A nanobody against a cysteine methyltransferase

Target, a cysteine methyltransferase from the Parcubacteria group: MRDLFKEKVFQYVTSIPKGKVTSYGDIARAVGRPGAARAVGSILKRNPRPFDPSGSNRKAIPCHRVVRADRLIGGYNGPVGTKENLLKKEGVKIINGRVDTEHILNK

Starting nanobody, numbered sequentially along its chain: QVQLQESGGGLVQAGDSLRLSCTTSGSISSIVITGWFRQAPGEEREFGASIFIGGSTIYADSVKGRFTISRDNAKNTVYLQMNSLKAEDTAVYYCAAKPVTGYYSNYWDYYWGQGTQVTVSS

Predicted structure:
Amino acid sequence: MRDLFKEKVFQYVTSIPKGKVTSYGDIARAVGRPGAARAVGSILKRNPRPFDPSGSNRKAIPCHRVVRADRLIGGYNGPVGTKENLLKKEGVKIINGRVDTEHILNK
Amino acid sequence: QVQLQESGGGLVQAGDSLRLSCTTSGSISSIVITGWFRQAPGEEREFGASIFIGGSTIYADSVKGRFTISRDNAKNTVYLQMNSLKAEDTAVYYCAAKPVTGYYSNYWDYYWGQGTQVTVSS
């Protein structure tokens, strides 16, 4: 059985521009499965090609651009602090662990 | 495979509007993302706008507020309404799509149309 939901999630995430973030719930709605935010989170935790702090693979999937609805950064598949560092390198302002609202995709 | 056909390009004056169309066809079950990229002479191809299977849209900052992407599923067609056109919008506009295949895929790769020229004179 093809995993169409997982494929749609990764395809959405690769379309999030550098310097912008979105939420797990926004992704779930965008791919046609409103209410599936936890499932999106589980998929992104299993990202086979995350960005790493030493350099980026051009084909790396930017799951670091996905944050909680309350803009808290949340977890990441990598060493502690990696997600925050990746976001900061992309010009994303983070205040007390929250992404500044100017970086929210389509807001 | 997926075939993309653009139409609606042309020569217009600054301030004018133009509507591009992209019709998709081929042996696919669904398309996750359809979008528009553009390439000015001597420049790299740059993202313009996209629309997702669930209806959400993404715009590049350079076109936000002026361009609107929309979809007519009955016609398998995605439109780019371009308002308040500027000389810097002059480019070849390419339709691009990411279909659901169920196979291993490079999630960064798109299927591309042939492009349609948009020229905005002052």

All structures and outcomes here are computed predictions, not measurements.

1. The variant with G to R at position 54 and V to P at position 100 shows a predicted loss in affinity against the starting design. Originally, G54 in CDR2 shares a backbone hydrogen bond with target A30, and V100 in CDR3 rests against target L4 and K8. The variant has no reliable binding pose. Both replacements restrict backbone shape, so either could distort a contacting loop.

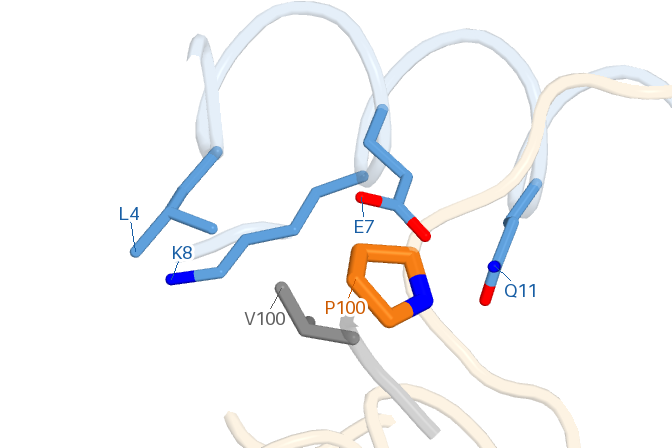
V to P at position 100, overlaid on the earlier pose, with the old side chain gray, the new one orange, and target L4, E7, K8 and Q11 blue. Dashes in these pictures mark polar contacts in a single prediction; a bond that most other predictions lack is treated as absent in the text.

2. V to Y at position 32 is predicted to make a looser binder than the running best, still the starting design. This CDR1 valine lies against K8 and Q11 on a target helix. With tyrosine, the nanobody cannot be placed confidently, perhaps because the ring needs more room than the helix leaves.

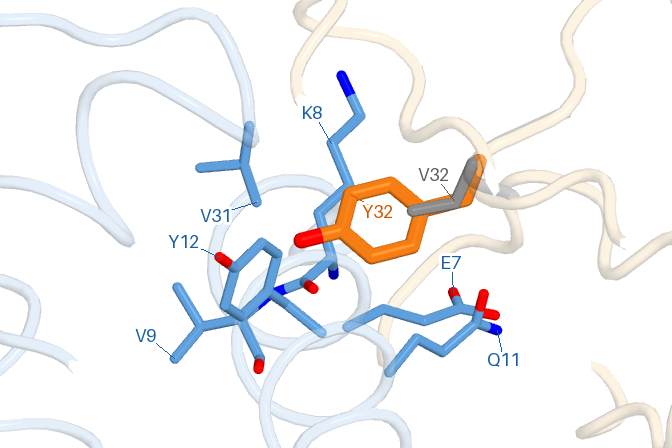
V to Y at position 32, overlaid on the earlier pose near target K8, Q11 and Y12.

3. The expectation is that G to P at position 102, with W to G at position 108, weakens binding. In CDR3, the G102 backbone hydrogen-bonds to target E7. W108 lies against target T14, K59, A60 and P62, and hydrogen-bonds to the backbones of K59 and A60. The variant's pose is uncertain. Proline lacks a backbone NH and glycine removes the whole indole, so either could be responsible.

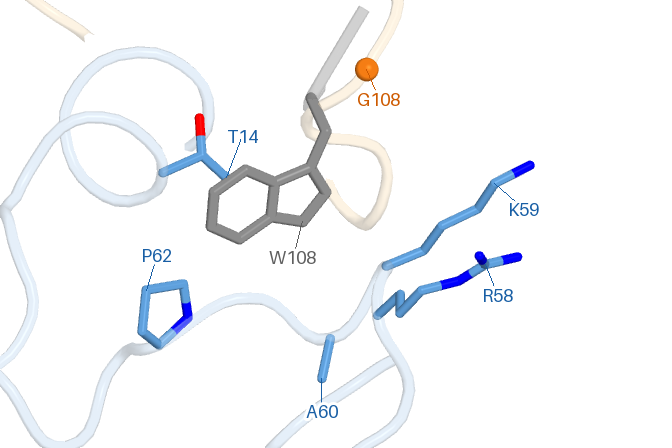
W to G at position 108, overlaid on the earlier pose near target T14, K59, A60 and P62.

4. Y to G at position 59 and K to S at position 98, versus the running best: weaker predicted binding. Binder Y59 in CDR2 only grazes target N106, while K98 in CDR3 lies along target Q11 and hydrogen-bonds to T14. No dependable pose emerges. Serine may be too short to reach the helix, or glycine may loosen CDR2.

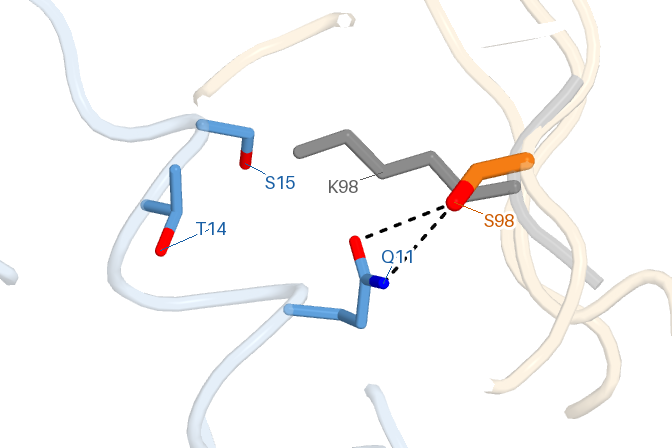
K to S at position 98, with target Q11, T14 and S15.

5. The variant with V to H at position 100 and W to E at position 108 gives a computed loss in affinity. The valine meets target L4 and K8, and the tryptophan spans T14 and the target loop around A60. The new contacts cannot be assigned, but both replacements put more polar groups where nonpolar packing probably matters.

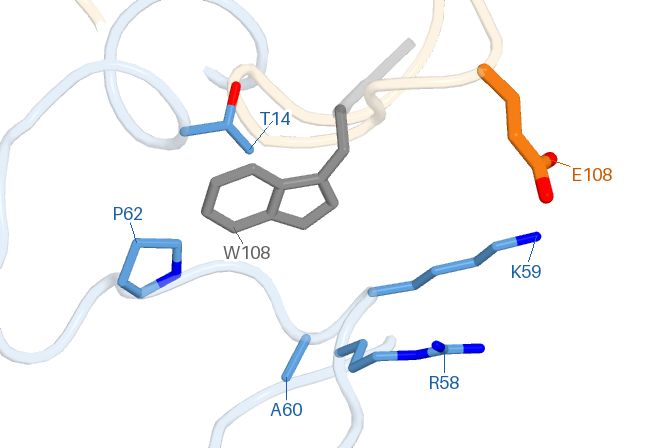
W to E at position 108, overlaid on the earlier pose near target T14, K59, A60 and P62.

6. F to H at position 52 is expected to give a looser binder. F52 in CDR2 sits against target Y12 and S15, and the histidine variant finds no convincing pose. A flat ring alone seems insufficient, and the site may need phenylalanine's larger, more hydrophobic face.

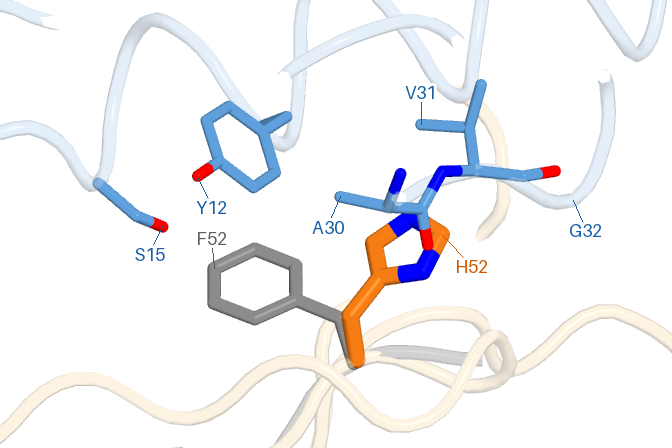
F to H at position 52, overlaid on the earlier pose near target Y12, S15 and V31.

7. The prediction is that I to V at position 33, with K to R at position 98, strengthens binding. I33 in CDR1 presses against target Q11, which the shorter valine only brushes. Where K98 hydrogen-bonds to target T14, R98 bonds to S15 and to both the side chain and backbone of Q11. Binder V100 also gains contact with target E7. Arginine's branched set of hydrogen-bond donors plausibly suits this polar stretch, though the paired change cannot establish that. Both replacements enter the running best.

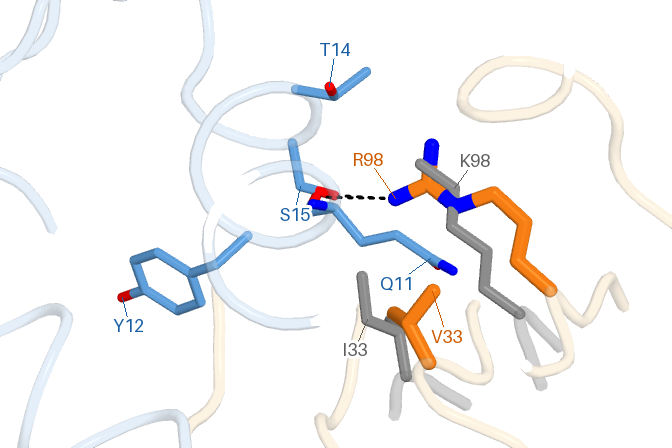
K to R at position 98 and I to V at position 33, with target Q11, T14 and S15.

8. S to R at position 105, versus the running best: stronger modelled binding. This CDR3 serine lightly touches target R49 and K59, whereas arginine makes no consistent target contact. The contacts do not explain the gain. R105 is carried forward.

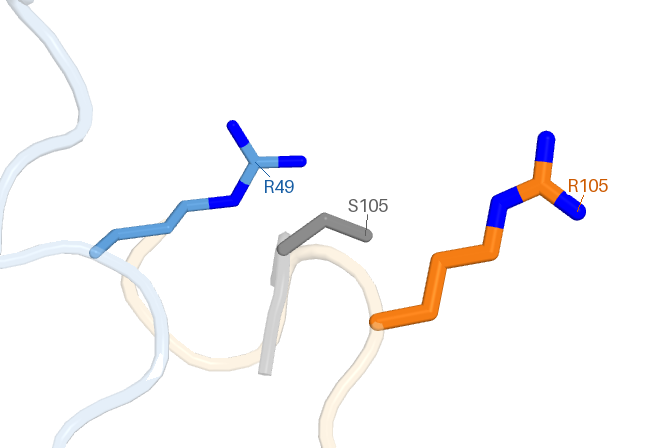
S to R at position 105, with target R49.

9. The variant with P to L at position 99 and Y to D at position 103 shows a predicted gain in affinity. Leucine keeps proline's backbone hydrogen bond to target Q11, and neither residue at position 103 steadily touches the target. With these contacts unchanged, an effect on CDR3 shape is one possibility. Both replacements join the running best.

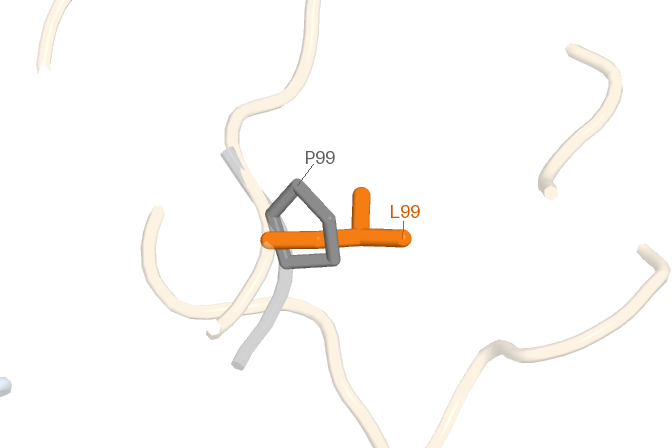
P to L at position 99, with no target residue close enough to draw.

10. L to D at position 99, with G to A at position 102, is computed to make a looser binder. D99 loses the backbone hydrogen bond to target Q11, and the backbone at position 102 switches partners from target E7 to Q11. The pose shifts as well. Binder V32 gains contact with target K8, and binder G54 and Y59 form backbone bonds to target A30 and N106, respectively. Meanwhile, binder T57 loses its bond to target N106, I58 leaves target P17, and R98 releases the Q11 backbone. The new contacts apparently do not repay the losses.

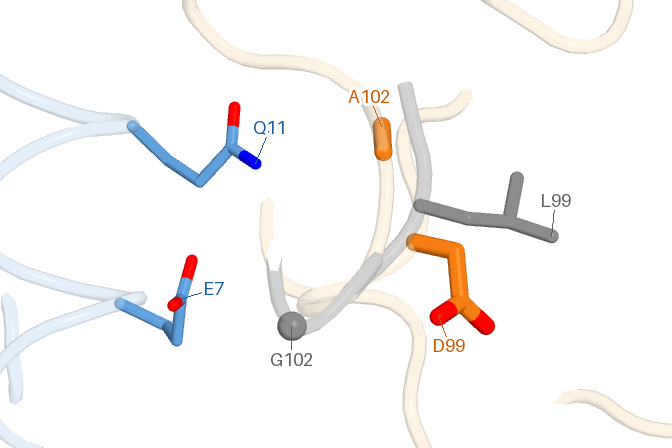
L to D at position 99 and G to A at position 102, with target E7 and Q11.

11. The expectation is that V to R at position 100, with W to N at position 108, greatly weakens binding. In the running best, V100 fits against target L4 and E7, and W108 covers target T14, K59 and A60. The variant cannot be positioned reliably. Arginine may crowd the valine's site despite the nearby glutamate, and asparagine offers far less packing surface than tryptophan.

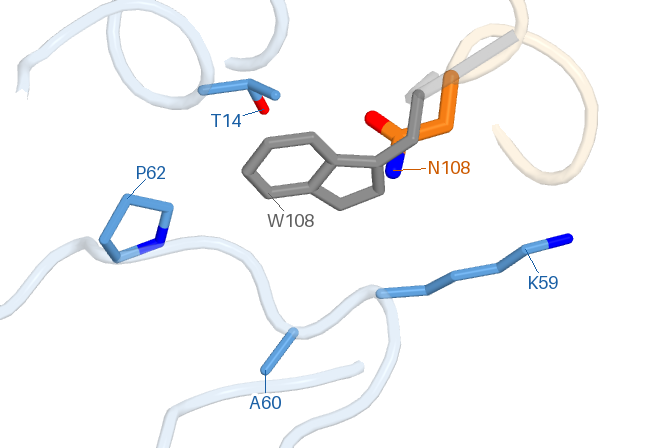
W to N at position 108, overlaid on the earlier pose near target T14, K59, A60 and P62.

12. R to K at position 98, versus the running best: weaker predicted binding. Lysine again lies along target Q11 and bonds to T14, giving up arginine's hydrogen bonds to Q11 and S15, while binder W108 regains target P62. This reversal isolates a benefit of R98. Since both residues are positive, the advantage probably comes from reach and hydrogen-bond geometry.

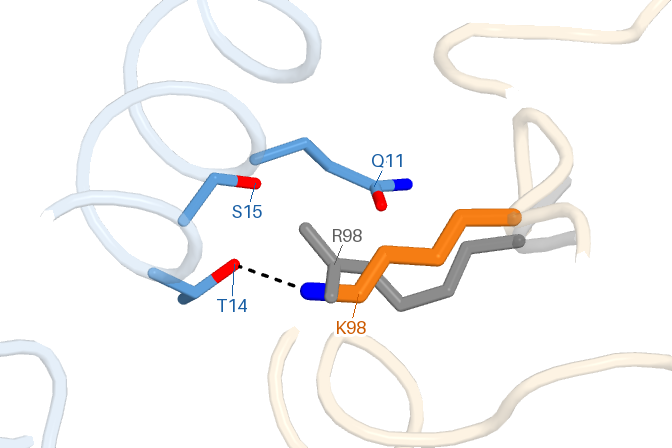
R to K at position 98, with target Q11, T14 and S15.

13. The variant with F to Y at position 52 and Y to N at position 107 gives a large computed loss in affinity. In the running best, F52 nestles among target K8, Q11, Y12 and V31, and Y107 in CDR3 among target E7, F10, Q11 and I61. No trustworthy pose remains. The added hydroxyl at 52 may be hard to bury, and losing the ring at 107 may leave a gap, but the effects cannot be separated.

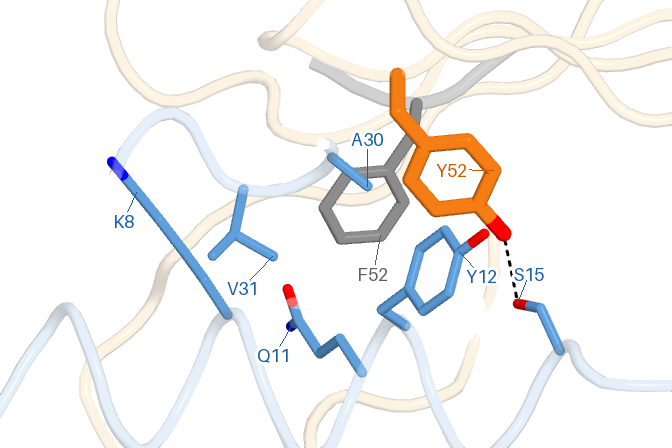
F to Y at position 52, with target K8, Q11, Y12 and V31.

14. W to G at position 108, on its own, is predicted to make a looser binder. Glycine only skims target Q11 and T14, losing tryptophan's packing and its hydrogen bonds to the target backbone at K59 and A60. Binder I53 also loses contact with target K8. The indole therefore appears to be an anchor, consistent with the losses in every paired variant that removes it.

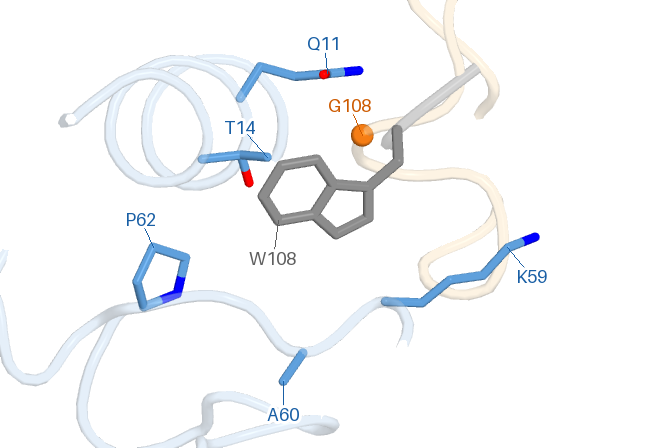
W to G at position 108, with target Q11, T14, K59 and A60.

15. The prediction is that V to T at position 32, with Y to R at position 107, sharply weakens binding. V32 contacts target Q11, and binder Y107 lies against a patch that includes target F10 and I61. The variant's placement is unresolved. Threonine keeps valine's shape but adds polarity, while arginine brings charge toward hydrophobic side chains; either may be costly.

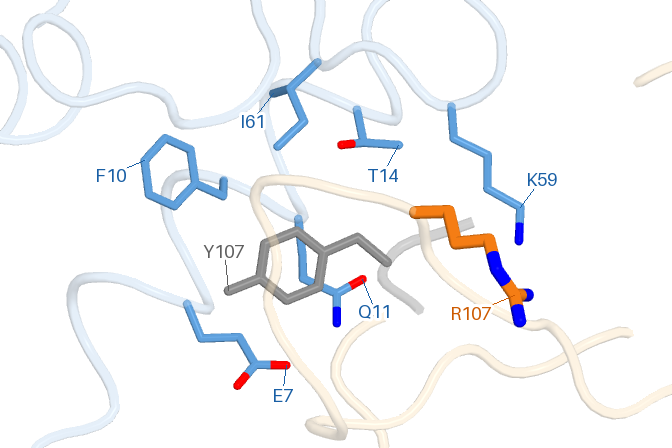
Y to R at position 107, overlaid on the earlier pose near target E7, F10, Q11 and I61.

16. F to I at position 52 and I to D at position 53, versus the running best: much weaker modelled binding. F52 fills the space by target Y12 and V31, and I53 leans on target K8. Aspartate could in principle pair with that lysine, but no credible pose supports this. The loss may reflect the missing ring, the missing nonpolar contact with lysine's carbon chain, or both.

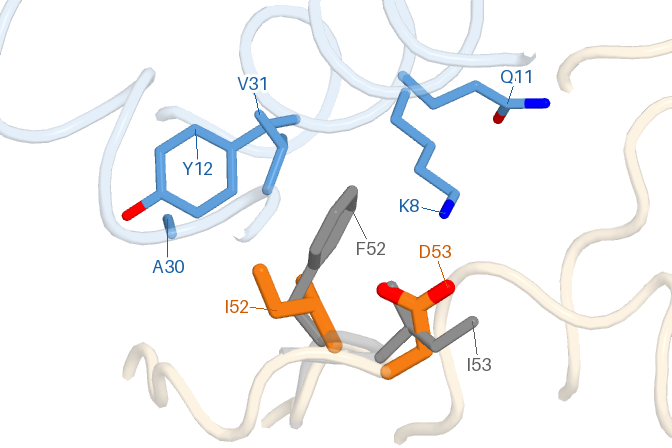
F to I at position 52 and I to D at position 53, overlaid on the earlier pose near target K8, Y12 and V31.

The overall best is variant 9, which carries V33, R98, L99, D103 and R105. It is predicted to bind far better than the starting design, with moderate confidence in its modelled interface.

Final nanobody: QVQLQESGGGLVQAGDSLRLSCTTSGSISSIVVTGWFRQAPGEEREFGASIFIGGSTIYADSVKGRFTISRDNAKNTVYLQMNSLKAEDTAVYYCAARLVTGDYRNYWDYYWGQGTQVTVSS

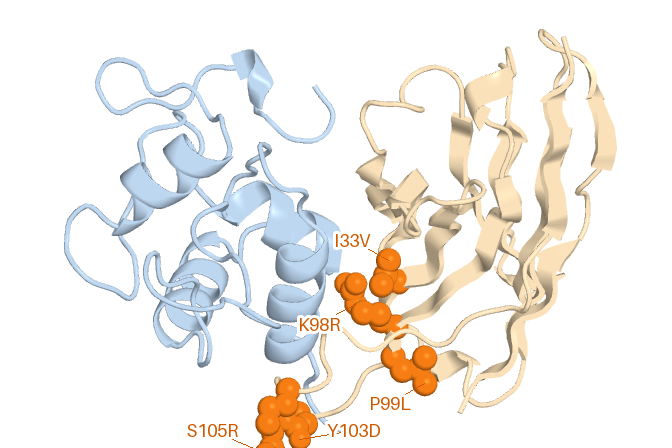
The final complex, with the target pale blue, the binder pale orange, and side chains that differ from the start as orange spheres.

The predictions favor a binder that covers the target helix from E7 to S15 with aromatic side chains and well-placed hydrogen bonds. Single replacements support phenylalanine over histidine at 52, tryptophan over glycine at 108, compact valine over tyrosine at 32, and arginine over lysine at 98. Binder Y107 and the nonpolar I53 and V100 also appear worth keeping, though their evidence comes from contacts and paired changes.

The favored CDR3 holds its backbone against the helix, with L99 bonding to target Q11, and T101 and G102 to target E7. At the edge, binder I58 supplies nonpolar contact with target Y12, P17 and L105, and framework D61 forms a salt bridge with target K20. Binder R105 helps without a clear contact, while V33, L99 and D103 have no individually established benefit. The predictions argue against shrinking the contacting aromatics, putting charge into nonpolar packing sites, and introducing proline at positions 100 or 102, although these charge and proline changes are tested only in pairs.